# Nanobody edits at the SepF interface

The target was the cell division protein SepF from Corynebacterium glutamicum.

Target sequence: MSYQSTIVPVELHSFEDAQVIGGAFRDGDAVVFDMSLLSREEARRIVDFAAGLCFALRGKMQKIDSVTFAVVPELSNISTSELERAARIR

Starting nanobody sequence: QVQLVESGGGLVQAEGSLRLSCLVSGDTFSRALLGWYRQAPGKQREFVARIFRGDSTFYADSVRGRFTISKDNSKKTLYLQMGSLQPEDTAVYYCRLISWGSYWGQGTQVTVSS

Structure prediction before any mutation:
């Protein structure tokens, strides 16, 4: 079955939830992740993980607000406003 | 390896209800991001609903207030309760599990007649 990329919003509860970012992004989705439940150190680790993931997979990372970031595949045509809407719906 | 099997689809009259189930085999059900997607004829697949860790849910605008996603960790089963169904809800519905990998079921057809 063919699949077109979507936006996957997720609220992270711990560093182990990085797997959800990785799994969705590797499959071609944009991922909007909320880090409001994480400690400052866990959030930093998540952002570093996401930045590495973007570098490896040719994605872009965007900051939505102080606790919410997105990773977007290189070939995606998802707009910044769509990412912001996904973050608010979460 | 993870396998997902949907059930509960069928033909229903407008304003009717259906409950879809997705049985998941393999590990990591309780901590995975679980969701439902659908694909109508001639359209691209679209997001319907997701649940994460049992209490973090969200819905596409087109189904909010009519559909309810839930899960039972002991039965490793994801559910979608669909109410107030309309002909535009006609689609193949897919369940999805996301962890380190992303896995899809084969889909279950839902047809809503007017």
């Amino acid at each position: 079955m063919s699949y077109q990329s979507t936006i996957v919003p997720v609220e992270l509860h711990s560093f182990e939830d990085a797997q959800v970012i990785g799994g969705a992004f590797r499959d071609g989705d944009a991922v909007v992740f909320d880090m409001s439940l994480l400690s400052r150190e866990e959030a930093r680790r998540i952002v570093d993980f996401a930045a590495g993931l973007c570098f490896a997979l040719r994605g872009k990372m965007q900051k939505i607000d102080s606790v919410t970031f997105a990773v977007v595949p290189e070939l995606s045509n998802i707009s910044t406003s769509e990412l912001e809407r996904a973050a608010r719906i979460r | 390896q993870v396998q997902l099997v949907e059930s509960g689809g069928g033909l229903v009259q407008a304003e009717g209800s259906l409950r879809l189930s997705c049985l998941v085999s393999g590990d990591t059900f309780s901590r995975a991001l679980l969701g439902w997607y659908r694909q109508a004829p001639g359209k691209q697949r679209e997001f319907v609903a997701r649940i994460f860790r049992g209490d973090s849910t969200f819905y596409a605008d087109s189904v909010r207030g009519r559909f309810t996603i839930s899960k039972d960790n002991s039965k490793k089963t994801l559910y979608l309760q669909m109410g107030s169904l309309q002909p535009e809800d006609t689609a193949v519905y897919y369940c999805r599990l996301i962890s380190w990998g992303s896995y899809w079921g084969q889909g279950t057809q839902v047809t809503v007649s007017s």

All structures and binding effects described here were predicted by computation, and none was measured.

## S99→V

The first mutant placed valine at nanobody position 99 in CDR3, where serine only grazed SepF Q19, V20 and G23. The edit was predicted to be harmless but brought no gain, so the starting design remained the template, the best design so far and the basis for further edits. V99 formed a backbone-to-backbone hydrogen bond with SepF G23, a contact that made no direct use of its side chain.

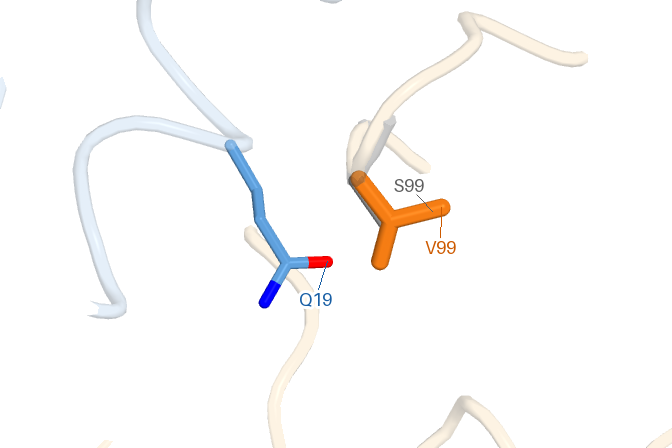
S99→V beside SepF Q19, with the old side chain in gray, the new in orange and the target in blue. In every panel, a dashed line is a polar contact in that particular model; the text follows the consensus of the predictions, so the two can differ.

## S99→N + S102→Q

S99 next became asparagine, while glutamine replaced S102, which had rested against SepF D27 and hydrogen-bonded to it. The pair was predicted to be harmful and was discarded. The mutant could not be placed reliably on the target, so contacts offered no explanation.

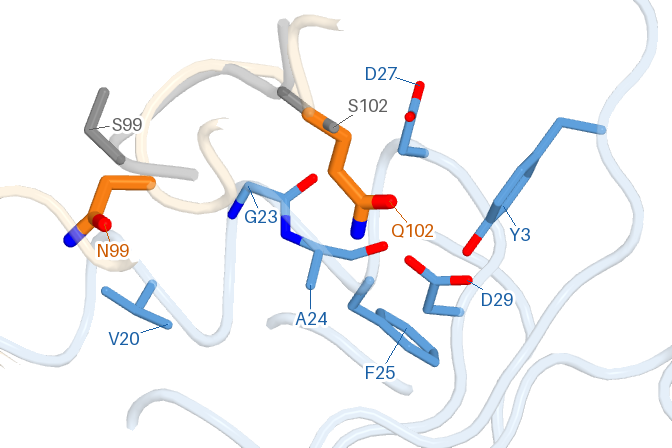
S99→N + S102→Q overlaid on the template's pose, near SepF V20, G23 and D27.

## F58→W + I98→T

Tryptophan replaced F58 in CDR2, which lay against SepF P9 and I89, and threonine replaced I98 in CDR3, which contacted the target's helical residues V20, G23 and A24. This combination was predicted to be very helpful and became the template.

W58 kept the same partners, while T98 retained SepF G23 and A24. In the framework, Q44 gained packing and a hydrogen bond with SepF Y3, and R45 gained a backbone hydrogen bond with SepF Q4. A broader ring and a smaller residue against the helix may have let the nanobody settle better, although neither edit could be credited separately.

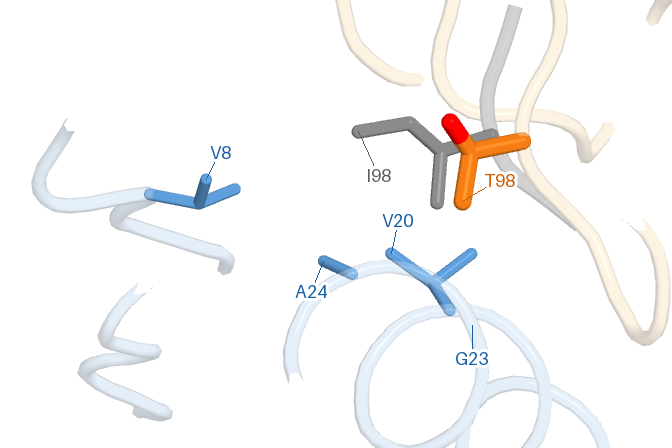
I98→T with SepF V8, V20, G23 and A24.

## F52→Y + W100→F

F52, seated on SepF V10, D17 and V20, became tyrosine. Phenylalanine replaced W100, whose ring touched SepF A18, Q19 and F49 and whose backbone bonded to Q19 and R26. Together the edits were predicted to be harmful, and the template stood.

Y52 added a hydrogen bond to SepF D17, but F100 kept only the backbone bond to SepF R26. Either the lost contacts or the cost of burying a hydroxyl could have been responsible.

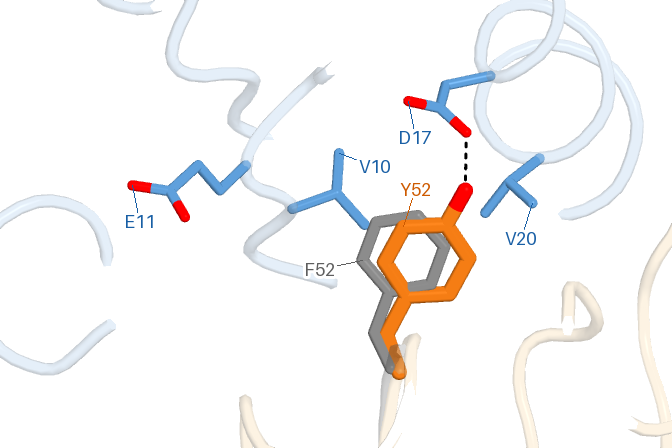
F52→Y among SepF V10, E11, D17 and V20.

## S56→N

S56 in CDR2, which had no persistent target contact, was changed to asparagine. The predicted effect was neutral, and the edit was not adopted. N56 reached the backbone of SepF E11, but hydrogen bonds from Q44 to SepF Y3 and from W100 to SepF Q19 disappeared, perhaps cancelling the gain.

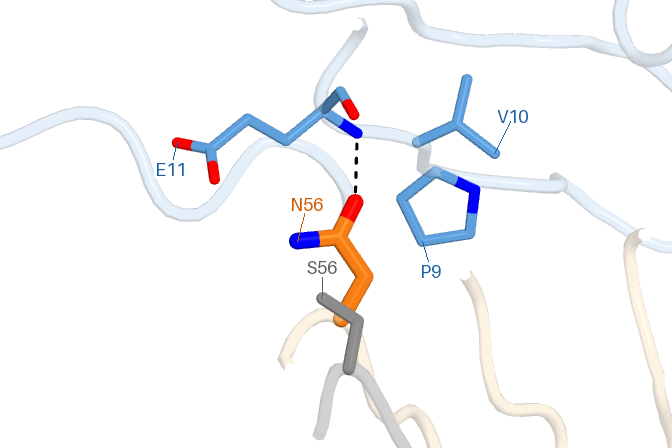
S56→N beside SepF P9, V10 and E11.

## F52→K + W100→H

Lysine took the place of F52 on SepF V10, D17 and V20, and histidine that of W100 on SepF A18, Q19 and F49. Predicted to be very harmful, the pair was rejected. No dependable binding geometry emerged. Forcing a charge against the target's valines was a plausible cause, though the histidine may have contributed.

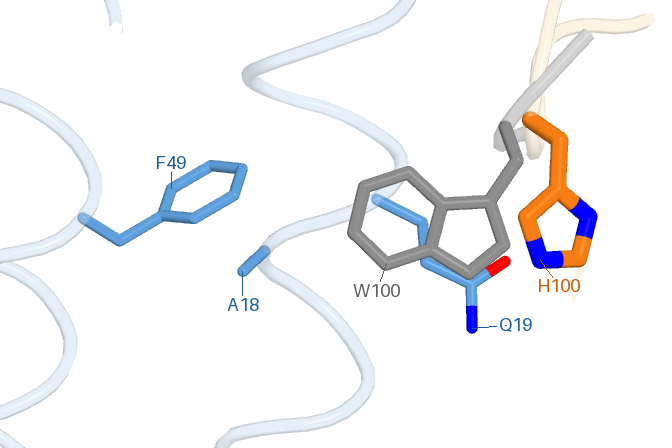
W100→H with SepF A18, Q19 and F49.

## R96→K

R96 in CDR3 formed salt bridges with SepF D27 and D29, and both packed against and hydrogen-bonded to SepF Y3. Its replacement by lysine was predicted to be helpful and was carried forward.

K96 retained the hydrogen bond to SepF Y3 and the bridge to D27, and nanobody S102 gained a hydrogen bond to SepF R26. The arginine's other contacts were lost, as were the recently acquired framework hydrogen bonds. The slimmer cation may have let CDR3 sit more comfortably against the helix.

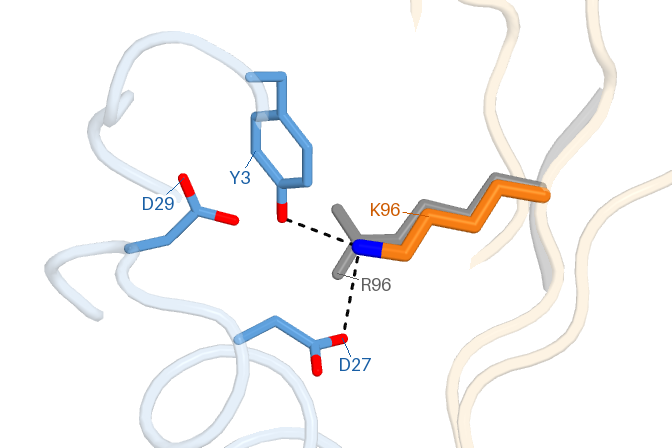
R96→K with SepF Y3, D27 and D29.

## S102→H

Histidine was substituted for S102, now hydrogen-bonded to SepF R26 and D27. The edit was predicted to be harmful, so serine stayed. H102 lay against SepF D27 and still bonded to it, but lost the bond to R26, suggesting that the ring could not reproduce the geometry of a small hydroxyl.

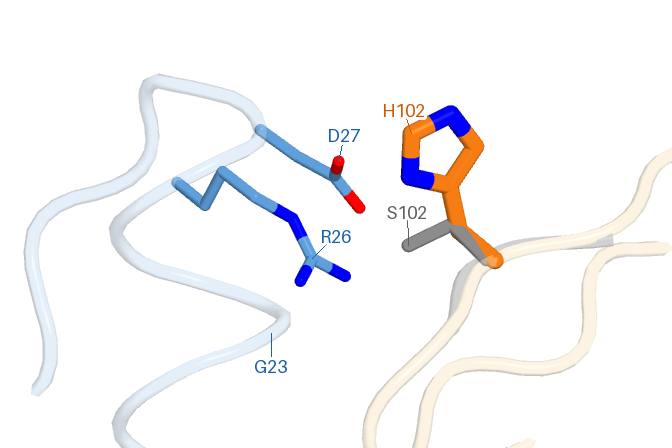
S102→H beside SepF G23, R26 and D27.

## R31→G + R50→A

R31 in CDR1, which brushed SepF E16 and V20, became glycine. R50 in CDR2, which hydrogen-bonded to SepF T6 and leaned on V8, became alanine. These truncations were predicted to be harmless, without displacing the template.

G31 made only glancing contact and A50 had no steady partner. W58 took up packing on SepF V8 as nanobody L33 lost it, and R45 recovered its backbone bond to SepF Q4, which may have balanced the losses.

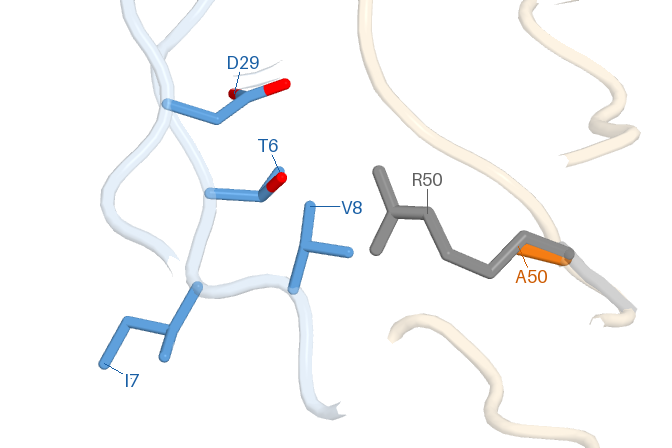
R50→A near SepF T6, I7, V8 and D29.

## S102→L

Leucine at position 102 removed the hydroxyl of the serine that bonded to SepF R26 and D27. This mutant was predicted to be harmful and was set aside. L102 packed against SepF G23, R26 and D27 without hydrogen bonding, and nonpolar contact was apparently a poor substitute beside charged residues.

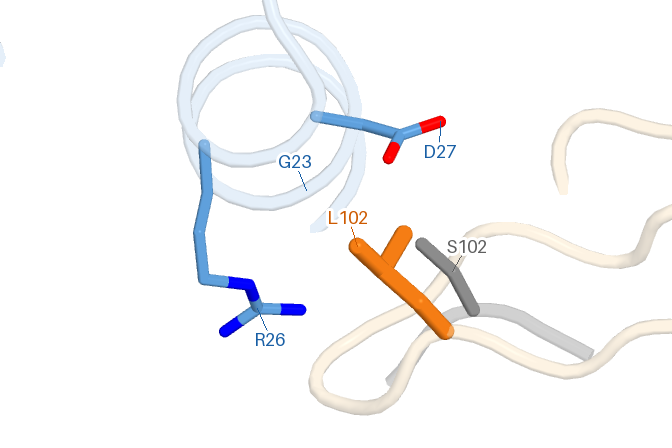
S102→L beside SepF G23, R26 and D27.

## R31→G + S56→N

Glycine replaced R31, at the fringe of SepF E16 and V20, and asparagine replaced the unengaged S56. The pair was predicted to make no appreciable difference, leaving the template unchanged. G31 skimmed SepF V20 and N56 skimmed SepF E11 and R90, probably too lightly to matter.

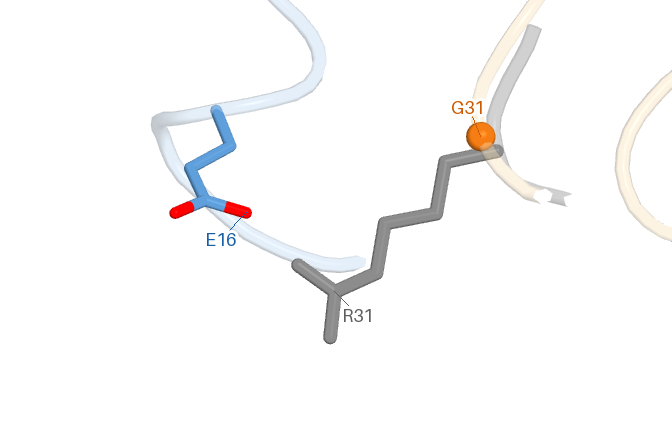
R31→G near SepF E16.

## D55→G + S56→N

The neighbours D55 and S56, neither in steady contact with SepF, became glycine and asparagine. The edits were predicted to be harmless but no improvement, and were not kept. G55 stayed free of the target, N56 scarcely reached SepF E11, and S102 lost its bond to SepF R26. That bond alone thus seemed insufficient to explain the penalties at position 102.

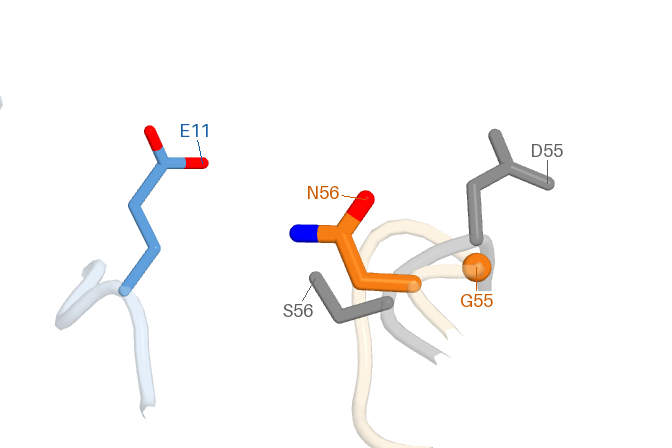
D55→G + S56→N near SepF E11.

## R50→A + S56→N

Alanine replaced R50, the partner of SepF T6 and V8, while the non-contacting S56 became asparagine. In combination these edits were predicted to be helpful, and both entered the template.

A50 made no lasting contact, but N56 hydrogen-bonded to the backbone of SepF P9 and E11 and packed on V10. W58 again took over SepF V8, and R45 regained its bond to SepF Q4, although D55 came close to the like-charged SepF E11. Each edit had previously appeared only in neutral mutants, so removing the long arginine may have allowed the amide, both a donor and an acceptor, to pair with the target strand.

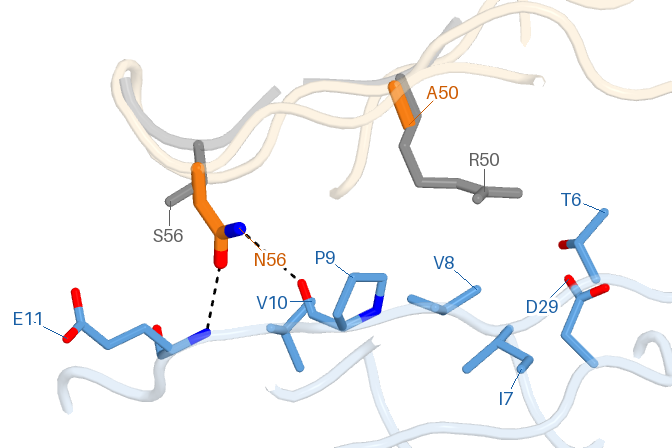
R50→A + S56→N along SepF T6 to E11.

## K96→P + S102→H

Proline replaced K96, which engaged SepF Y3 and D27, and histidine replaced S102, which engaged SepF R26 and D27. The result was predicted to be severely harmful, and neither edit was retained. No reliable complex was obtained. Proline removed the positive charge and may have distorted the base of CDR3, compounding an edit already unfavorable alone.

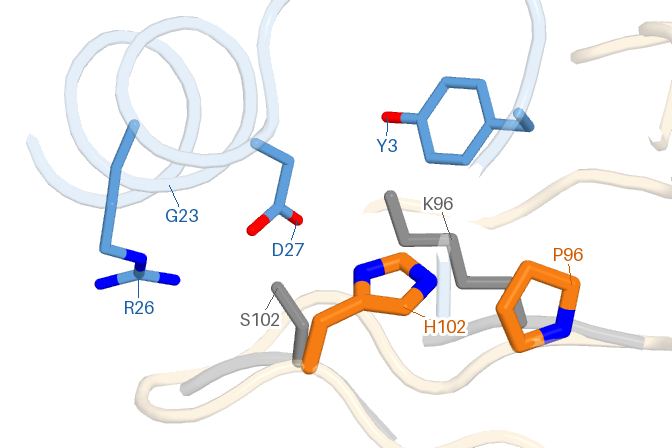
K96→P + S102→H overlaid on the template's pose, with SepF Y3, G23, R26 and D27.

## F52→Y + R53→L

F52, on SepF V10, D17 and V20, became tyrosine, and leucine replaced R53, which lay against SepF H13 and formed a salt bridge with D17. The pair was predicted to be very harmful and was dropped.

Y52 kept its packing and hydrogen-bonded to SepF D17, and L53 still touched SepF H13. However, the salt bridge was gone, along with the bond from N56 to SepF P9. Lost charge pairing was a likely cause, but tyrosine, present in an earlier harmful mutant too, could have shared the blame.

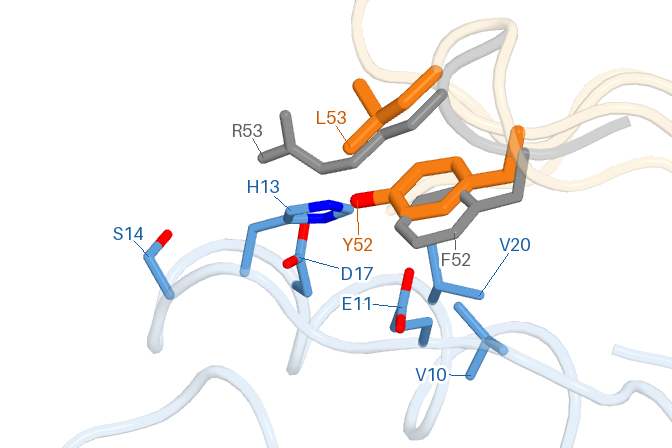
F52→Y + R53→L with SepF V10, H13, D17 and V20.

## W100→S

Serine replaced W100, which packed against SepF Q19 and F49 and bonded through its backbone to Q19 and R26. The edit was predicted to be harmless, with no advantage over the template, which was kept. S100 preserved only the backbone bond to SepF R26, and S102 lost its own bond to that residue. The ring therefore appeared dispensable, pointing to position 52 as the likelier problem when both positions had been edited on an earlier template.

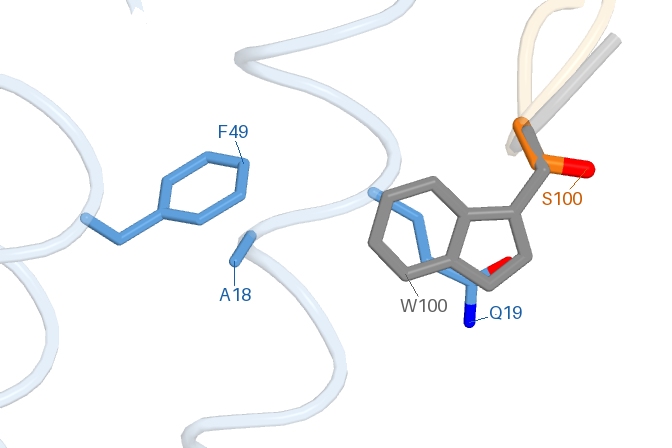
W100→S with SepF A18, Q19 and F49.

## The design with R50→A + S56→N + F58→W + R96→K + I98→T

The best design carried these five edits. It was predicted to be far better than the starting nanobody, and its interface was modelled with confidence.

Final sequence: QVQLVESGGGLVQAEGSLRLSCLVSGDTFSRALLGWYRQAPGKQREFVAAIFRGDNTWYADSVRGRFTISKDNSKKTLYLQMGSLQPEDTAVYYCKLTSWGSYWGQGTQVTVSS

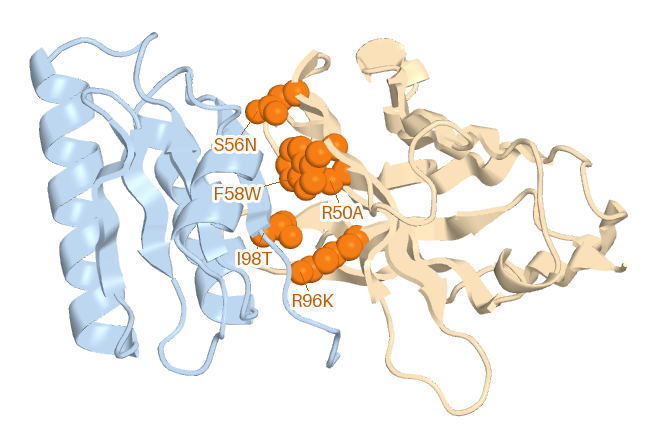
The final complex, with SepF in pale blue, the nanobody in pale orange and the edited side chains as orange spheres.

Along the SepF strand from V8 to E11, the predictions favored a binder with tryptophan at 58 and a backbone-bonding asparagine at 56, paired with a small residue at 50. Against the target helix, they favored phenylalanine at 52 on SepF V20, arginine at 53 opposite SepF D17, and a compact threonine at 98, whose benefit was seen only alongside W58. Around SepF R26 and D27, they preferred lysine at 96 and a small, polar serine at 102. Framework residues Y37, Q44, R45 and W104 held SepF Y3 but were never varied.

Binder positions 31, 55 and 100 tolerated much smaller side chains. The predictions argued against larger residues at 102 and, from paired edits only, against added polarity at 52, loss of charge at 53 and proline at 96.